A tyrosine on one of the target's helices marks the binding site, with a small nonpolar patch and several acidic side chains nearby. The target is a Mor transcription activator domain-containing protein from Sphingomonas, and the binder is a helical minibinder of 91 residues. All structures and effects on binding come from computational prediction, and none is measured.

Target sequence: MTRDTARSEQIEDVIHVIGSKNFMKLCEALGGTNVYVPKVISPNNVIRAAIGEKAAGLLSEYFSSTVLRLPKAHTRRQKVIELALSGQMTVAEAALACDYSERRVYQLLAAQKKDDNQLDLFA

Starting binder: SEEVDRLEELANRVMRAMAEEASTPEDKFHASAFTMLANRFVRRLRREPSRRDLRQFLNLARKQRKRFSKLPKTKRELEKLIKELEKILAQ

Predicted starting complex, target first:
Amino acid sequence: MTRDTARSEQIEDVIHVIGSKNFMKLCEALGGTNVYVPKVISPNNVIRAAIGEKAAGLLSEYFSSTVLRLPKAHTRRQKVIELALSGQMTVAEAALACDYSERRVYQLLAAQKKDDNQLDLFA
Amino acid sequence: SEEVDRLEELANRVMRAMAEEASTPEDKFHASAFTMLANRFVRRLRREPSRRDLRQFLNLARKQRKRFSKLPKTKRELEKLIKELEKILAQ
Repeated sequence: MTRDTARSEQIEDVIHVIGSKNFMKLCEALGGTNVYVPKVISPNNVIRAAIGEKAAGLLSEYFSSTVLRLPKAHTRRQKVIELALSGQMTVAEAALACDYSERRVYQLLAAQKKDDNQLDLFA
Repeated sequence: SEEVDRLEELANRVMRAMAEEASTPEDKFHASAFTMLANRFVRRLRREPSRRDLRQFLNLARKQRKRFSKLPKTKRELEKLIKELEKILAQ
């Protein structure tokens, strides 16, 4: 079991409990850090500030006294491309998760492939 | 191990009681969360013994006993799981 696999499992479990939108907000506020989840969420707690009282309460209930290893926040563009290419979901599912239309995601994927092919305009 | 097999059996009994008694959307959500996390703990413990994981599993069970205190079968099965976890941790 690699370190990335254990982190993936933690992320999967957190998303199940607080939802993907709240997970994105958490990463935008605290991404790239190790965040301790207290047993009691105080009014001034940074988790509560990032995702609100209800979602912070769910984290406290299910993940208290653990350290969440949050990934660095990615741009919405980077995230939708990563999800669509992962093989773990469809383009439609990735678009919905990241607030894009399907057409926009296909445009982003096409642009990503063109960027990888520097000056090869005809391949 | 026999201890992990016993914990898995007790966790499955809780899940069956929740499936029988959880009727509101809120109760069903928390039953789903318990199912996911309990299965994760059993899998981790089967792979490698961990007193930290046992303690976290116990914390989960205790919080759900409080949440489901009005569901008699679910509460009863959670109490059995809690007692087994406490027994293992006391060793």

The tyrosine, Y62, initially touches binder residues H30, A33, L37, L60 and Q64. Binder F29 rests on target V17 and L58, while binder R40 pairs with target E9, E12 and D13, and binder R67 with target E61. Each mutant is made from the incumbent, the best binder so far, and compared with it.

## Mutant 1: positions 29 and 40

Mutating F to Y at position 29 and R to Q at position 40 has a strongly unfavorable predicted effect on binding. The mutant cannot be placed reliably on the target. A hydroxyl near target V17 and L58 could be costly, as could the loss of charge facing target E9, E12 and D13.

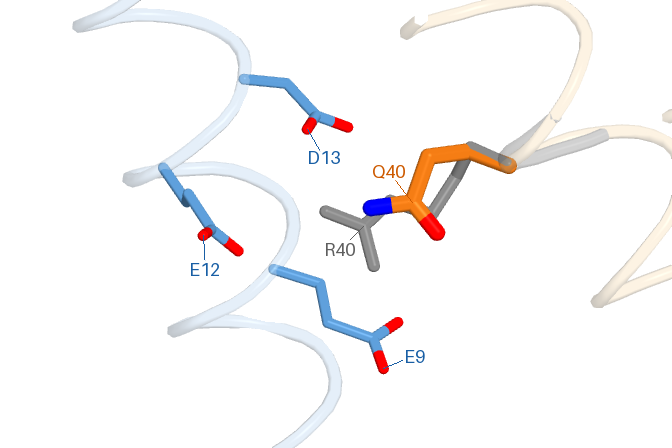
R to Q at position 40, overlaid on the incumbent's pose, with the old side chain gray, the new one orange and target E9, E12 and D13 blue. Dashes in these pictures mark polar contacts in a single prediction; the description keeps to bonds found in a majority of the models.

## Mutant 2: positions 29 and 30

With F to W at position 29 and H to K at position 30, the binder is predicted to grip the target far worse. Its binding geometry is uncertain. Tryptophan may crowd target V17 and L58, and lysine may poorly replace a histidine that both lies against target Y62 and hydrogen-bonds to it.

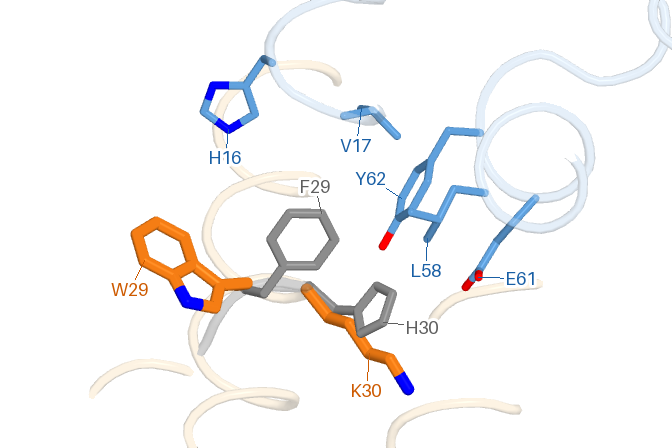
F to W at position 29 and H to K at position 30, overlaid on the incumbent's pose near target V17, L58 and Y62.

## Mutant 3: positions 23 and 33

The mutant with S to K at position 23 and A to I at position 33 becomes the incumbent, with far better predicted binding. Loop position 23 makes no lasting target contact in either form. Alanine at 33 touches only target Y62, whereas isoleucine also reaches V17. Fuller nonpolar packing is the likely explanation, although the mutations are not tested separately.

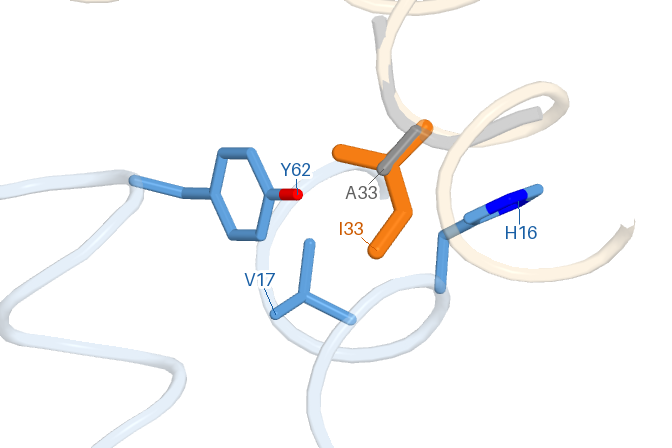
A to I at position 33, with target H16, V17 and Y62.

## Mutant 4: positions 32 and 33

Mutating S to D at position 32 and I to A at position 33 is computed to be strongly unfavorable for binding. Aspartate preserves the hydrogen bond to target H16, but alanine gives up target V17. This again suggests a role for isoleucine, though adding negative charge near an acidic site may also hurt.

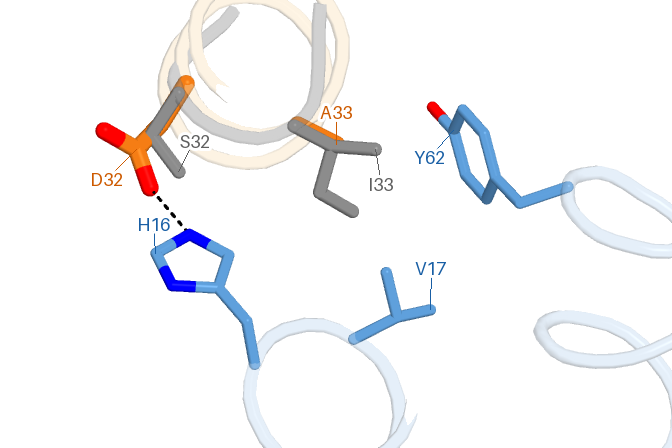
I to A at position 33 and S to D at position 32, with target H16, V17 and Y62.

## Mutant 5: positions 29 and 33

With F to L at position 29 and I to V at position 33, the modelled grip is much weaker. Valine still meets target V17 and Y62, but leucine loses the phenylalanine's contacts with V17 and L58 and only grazes H16. The contacts point toward position 29 without excluding a cost from the smaller valine.

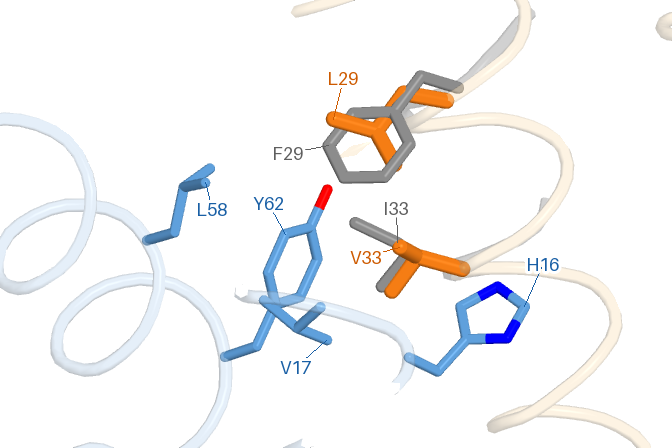
I to V at position 33 and F to L at position 29, with target H16, V17, L58 and Y62.

## Mutant 6: position 67

The mutant with R to N at position 67 is dropped, as predicted binding is far worse. Arginine forms a salt bridge with target E61, and with asparagine no dependable arrangement of the complex emerges. The short, neutral amide probably lacks both the reach and the charge to engage that glutamate.

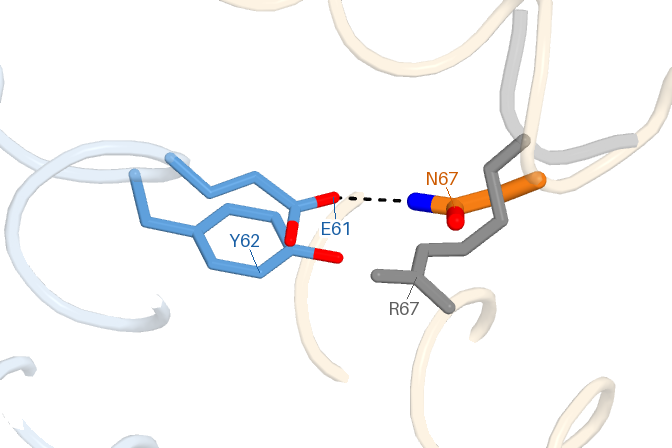
R to N at position 67, with target E61 and Y62.

## Mutant 7: position 37

Changing L to Y at position 37 has a strongly unfavorable computed effect on binding. Leucine fits against target D13, Y62 and F63, while the mutant has no well-defined placement. A larger, rigid ring may not fit this central space.

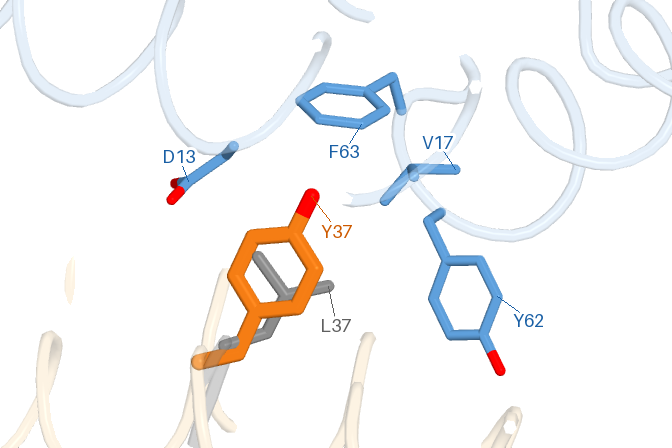
L to Y at position 37, with target D13, V17, Y62 and F63.

## Mutant 8: positions 29 and 67

With F to W at position 29 and R to L at position 67, the binder is expected to hold the target far less well. Tryptophan keeps target V17 but loses L58. Leucine cannot form the salt bridge and merely brushes target E61 and Y62. Either loss could contribute.

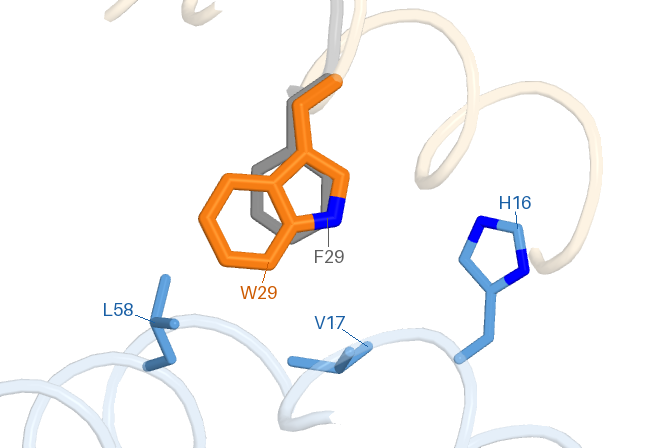
F to W at position 29, with target H16, V17 and L58.

## Mutant 9: position 29

The mutant with F to E at position 29 is set aside for worse predicted binding. Glutamate exchanges packing on target V17 and L58 for a salt bridge with target K54, and binder R40 adds packing against target D13. The new charge pair apparently does not repay the lost nonpolar contact.

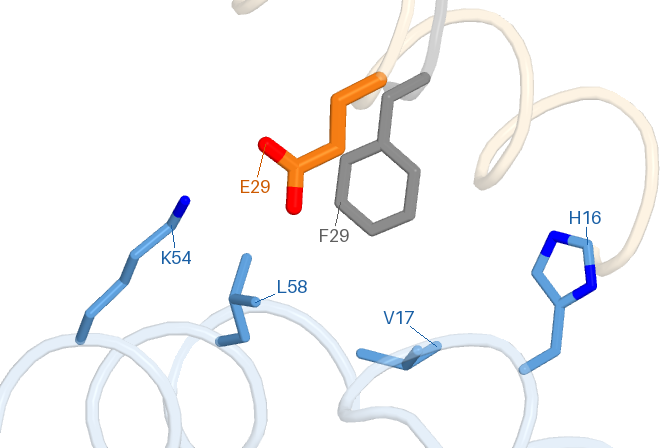
F to E at position 29, with target H16, V17, K54 and L58.

## Mutant 10: positions 56 and 63

Mutating Q to R at position 56 and K to N at position 63 is favorable for predicted binding, and both mutations carry forward. On the binder's third helix, arginine lies against target T66, which glutamine scarcely reaches. Asparagine replaces lysine's packing on target E61 with a hydrogen bond to its backbone. The gain may come from either or both.

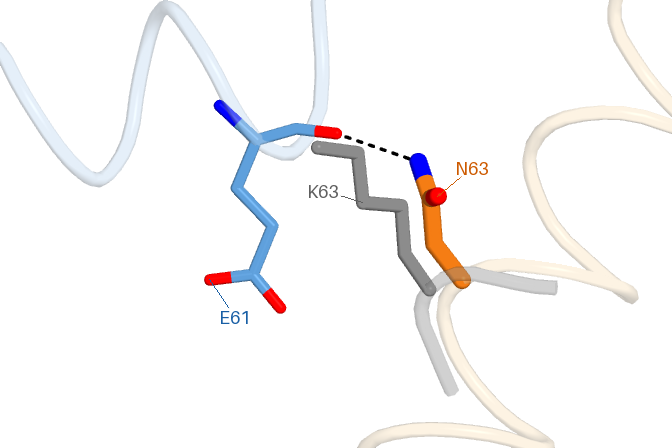
K to N at position 63, with target E61.

## Mutant 11: position 36

With M to Y at position 36, the binder is predicted to grip better and becomes the incumbent. Tyrosine retains methionine's packing on target D13 and H16 and adds a hydrogen bond to D13, suggesting that a ring tipped with a donor suits this polar surface.

Neighboring contacts shift too. Binder R44 gains packing on target E9 and a salt bridge with D13. Binder R40 trades its salt bridge with E9 for a hydrogen bond to that residue's backbone, and binder S32 loses its bond to H16.

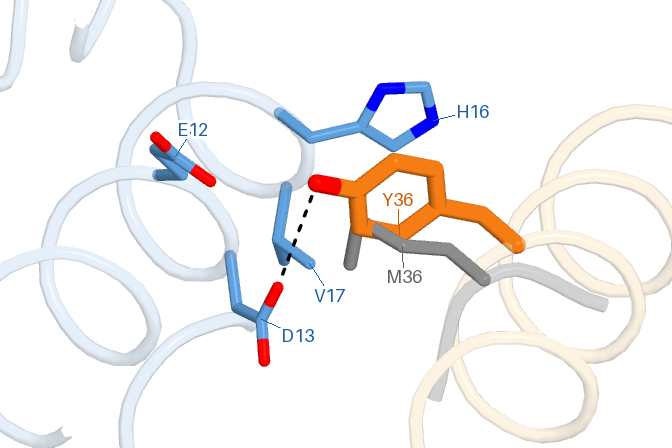
M to Y at position 36, with target E12, D13, H16 and V17.

## Mutant 12: position 37

The mutant with L to E at position 37 is rejected, with far worse computed binding. No trustworthy model of its interface results. Since leucine sits against target D13 and Y62, glutamate would probably sacrifice nonpolar packing and put like charges together.

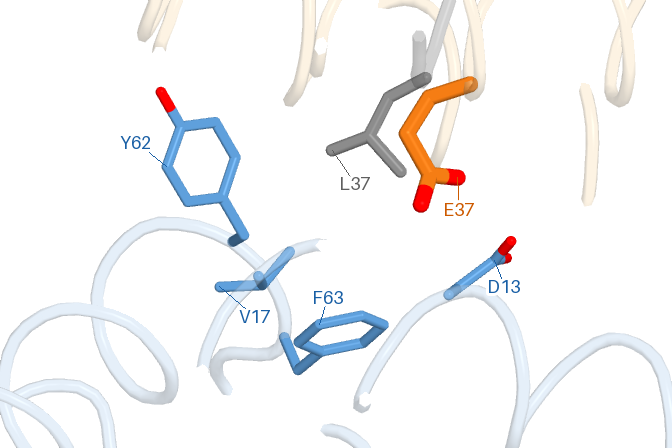
L to E at position 37, with target D13, V17, Y62 and F63.

## Mutant 13: position 56

Changing R to S at position 56 is about neutral for predicted binding, so the incumbent stays. Serine loses arginine's contact with target T66 at little apparent cost. This hints that binder N63 matters more to the gain in mutant 10.

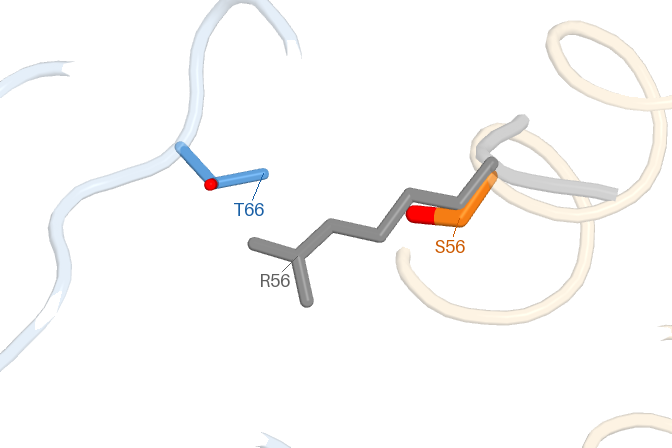
R to S at position 56, with target T66.

## Mutant 14: position 48

With E to K at position 48, the modelled grip is about the same, and the mutation is not kept. This loop glutamate hydrogen-bonds to the backbone of target M1, which lysine only skims. Tolerance of a charge reversal suggests that this contact at the chain's end contributes little.

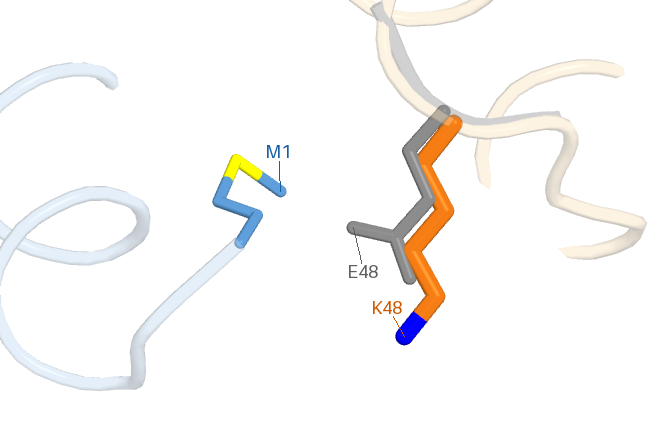
E to K at position 48, with target M1.

## Mutant 15: position 69

The mutant with S to A at position 69 shows no clear gain or loss in predicted binding, and serine stays. Neither side chain engages the target consistently from this loop. Binder Q64 picks up a hydrogen bond to target E61 and packing on Y62, without evident benefit.

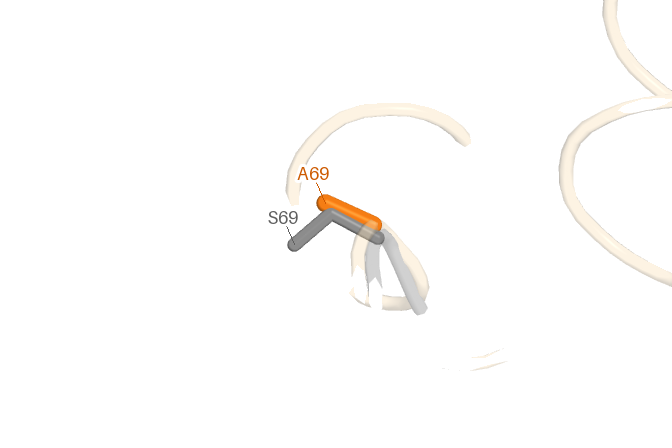
S to A at position 69, with no target residue close enough to be drawn.

## Mutant 16: positions 36 and 40

Mutating Y to H at position 36 and R to Y at position 40 is predicted to be strongly unfavorable for binding. Histidine keeps target H16 but loses D13. Tyrosine at 40 packs against target A6, E9 and Q10 and hydrogen-bonds to Q10, but the salt bridges with E12 and D13 disappear, as does binder R44's bridge to D13. New contacts from binder F29, S32 and L37 seem unable to offset the disruption at the acidic patch.

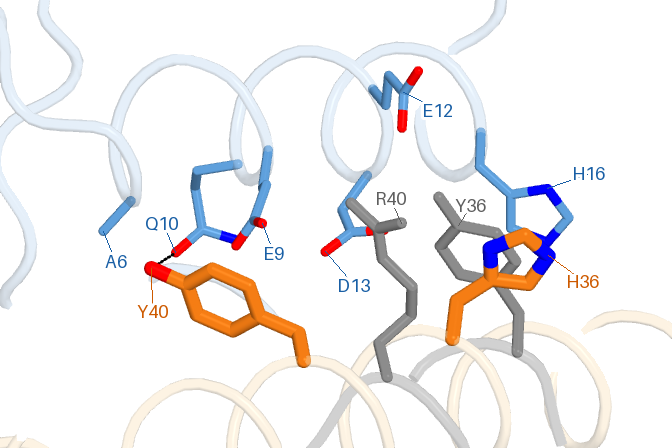
R to Y at position 40 and Y to H at position 36, with target E9, Q10, E12, D13 and H16.

## Mutant 17: positions 33 and 67

With I to N at position 33 and R to Q at position 67, the binder is expected to grip worse. Asparagine retains target Y62 but not V17, and glutamine reduces the salt bridge with target E61 to a glancing contact. Binder Y36 also loses its hydrogen bond to target D13. These losses apparently outweigh new contacts from binder R40 and Q64.

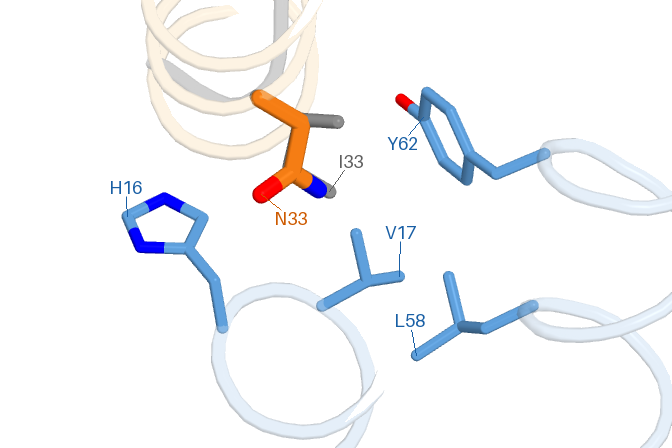
I to N at position 33, with target H16, V17, L58 and Y62.

## Mutant 18: position 44

The mutant with R to Q at position 44 roughly matches the incumbent in computed binding and does not replace it. Salt bridges with target E9 and D13 give way to a hydrogen bond to E9 and packing on M1. Binder R40 regains its salt bridge with E9, which may compensate.

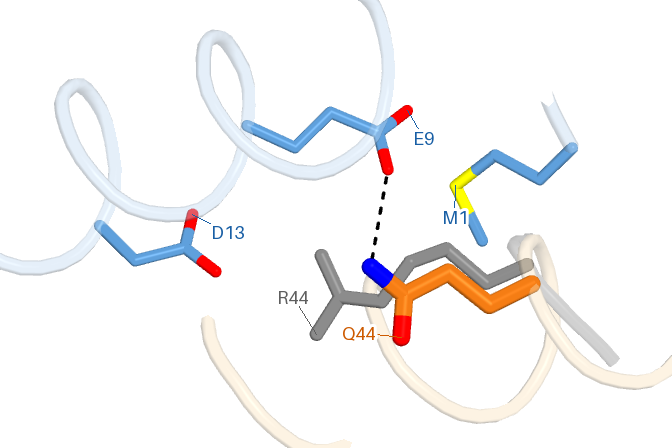
R to Q at position 44, with target M1, E9 and D13.

## Mutant 19: position 33

Changing I to G at position 33 is unfavorable for predicted binding. Glycine loses target V17 and hardly meets Y62, though binder H30, L37 and N63 gain contacts. This single mutation supports a contribution from isoleucine's packing, although glycine may also loosen the helix.

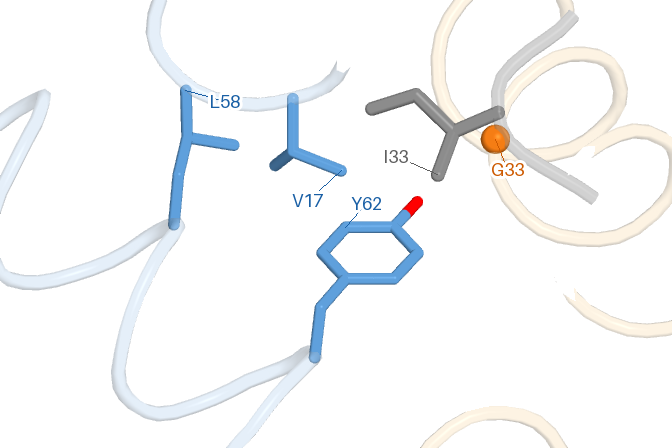
I to G at position 33, with target V17, L58 and Y62.

## The resulting design and the target's preferences

The best design overall is mutant 11, with far better predicted binding than the starting binder. It carries S to K at position 23, A to I at position 33, M to Y at position 36, Q to R at position 56 and K to N at position 63.

Final binder: SEEVDRLEELANRVMRAMAEEAKTPEDKFHASIFTYLANRFVRRLRREPSRRDLRRFLNLARNQRKRFSKLPKTKRELEKLIKELEKILAQ

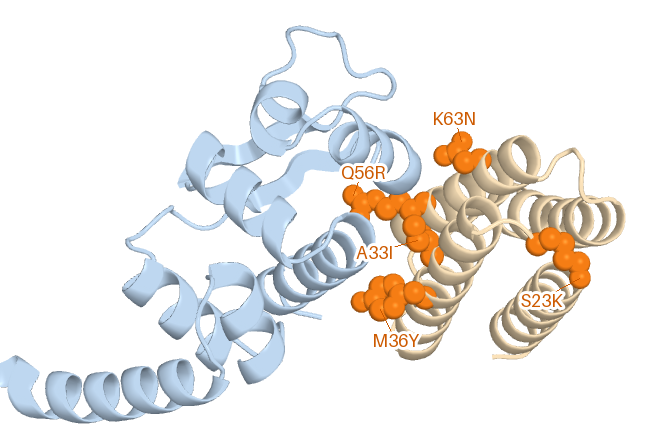
The whole final complex, with the target pale blue, the binder pale orange and side chains that differ from the start as orange spheres.

The predictions favor a nonpolar core on the binder's second helix, with F29 against target L58, I33 spanning target V17 and Y62, and L37 beside Y62. Toward the acidic patch they favor hydrogen-bond donors and positive charge, with binder Y36 bonding to target D13 and binder R40 pairing with E12 and D13. On the third helix they favor a long, positive side chain at 67 for target E61, and possibly asparagine at 63 for its backbone. Binder positions 44, 48, 56 and 69 tolerate the substitutions tried.

The clearest changes to avoid, judging by single mutants, are glutamate at 29, glycine at 33, tyrosine or glutamate at 37, and asparagine at 67. Other replacements of F29, I33 and R67, and those of H30 and R40, are also disfavored, but only as parts of paired mutations. Overall, the predictions favor preserving the central packing and the charge pairs that flank it over collecting contacts at the rim.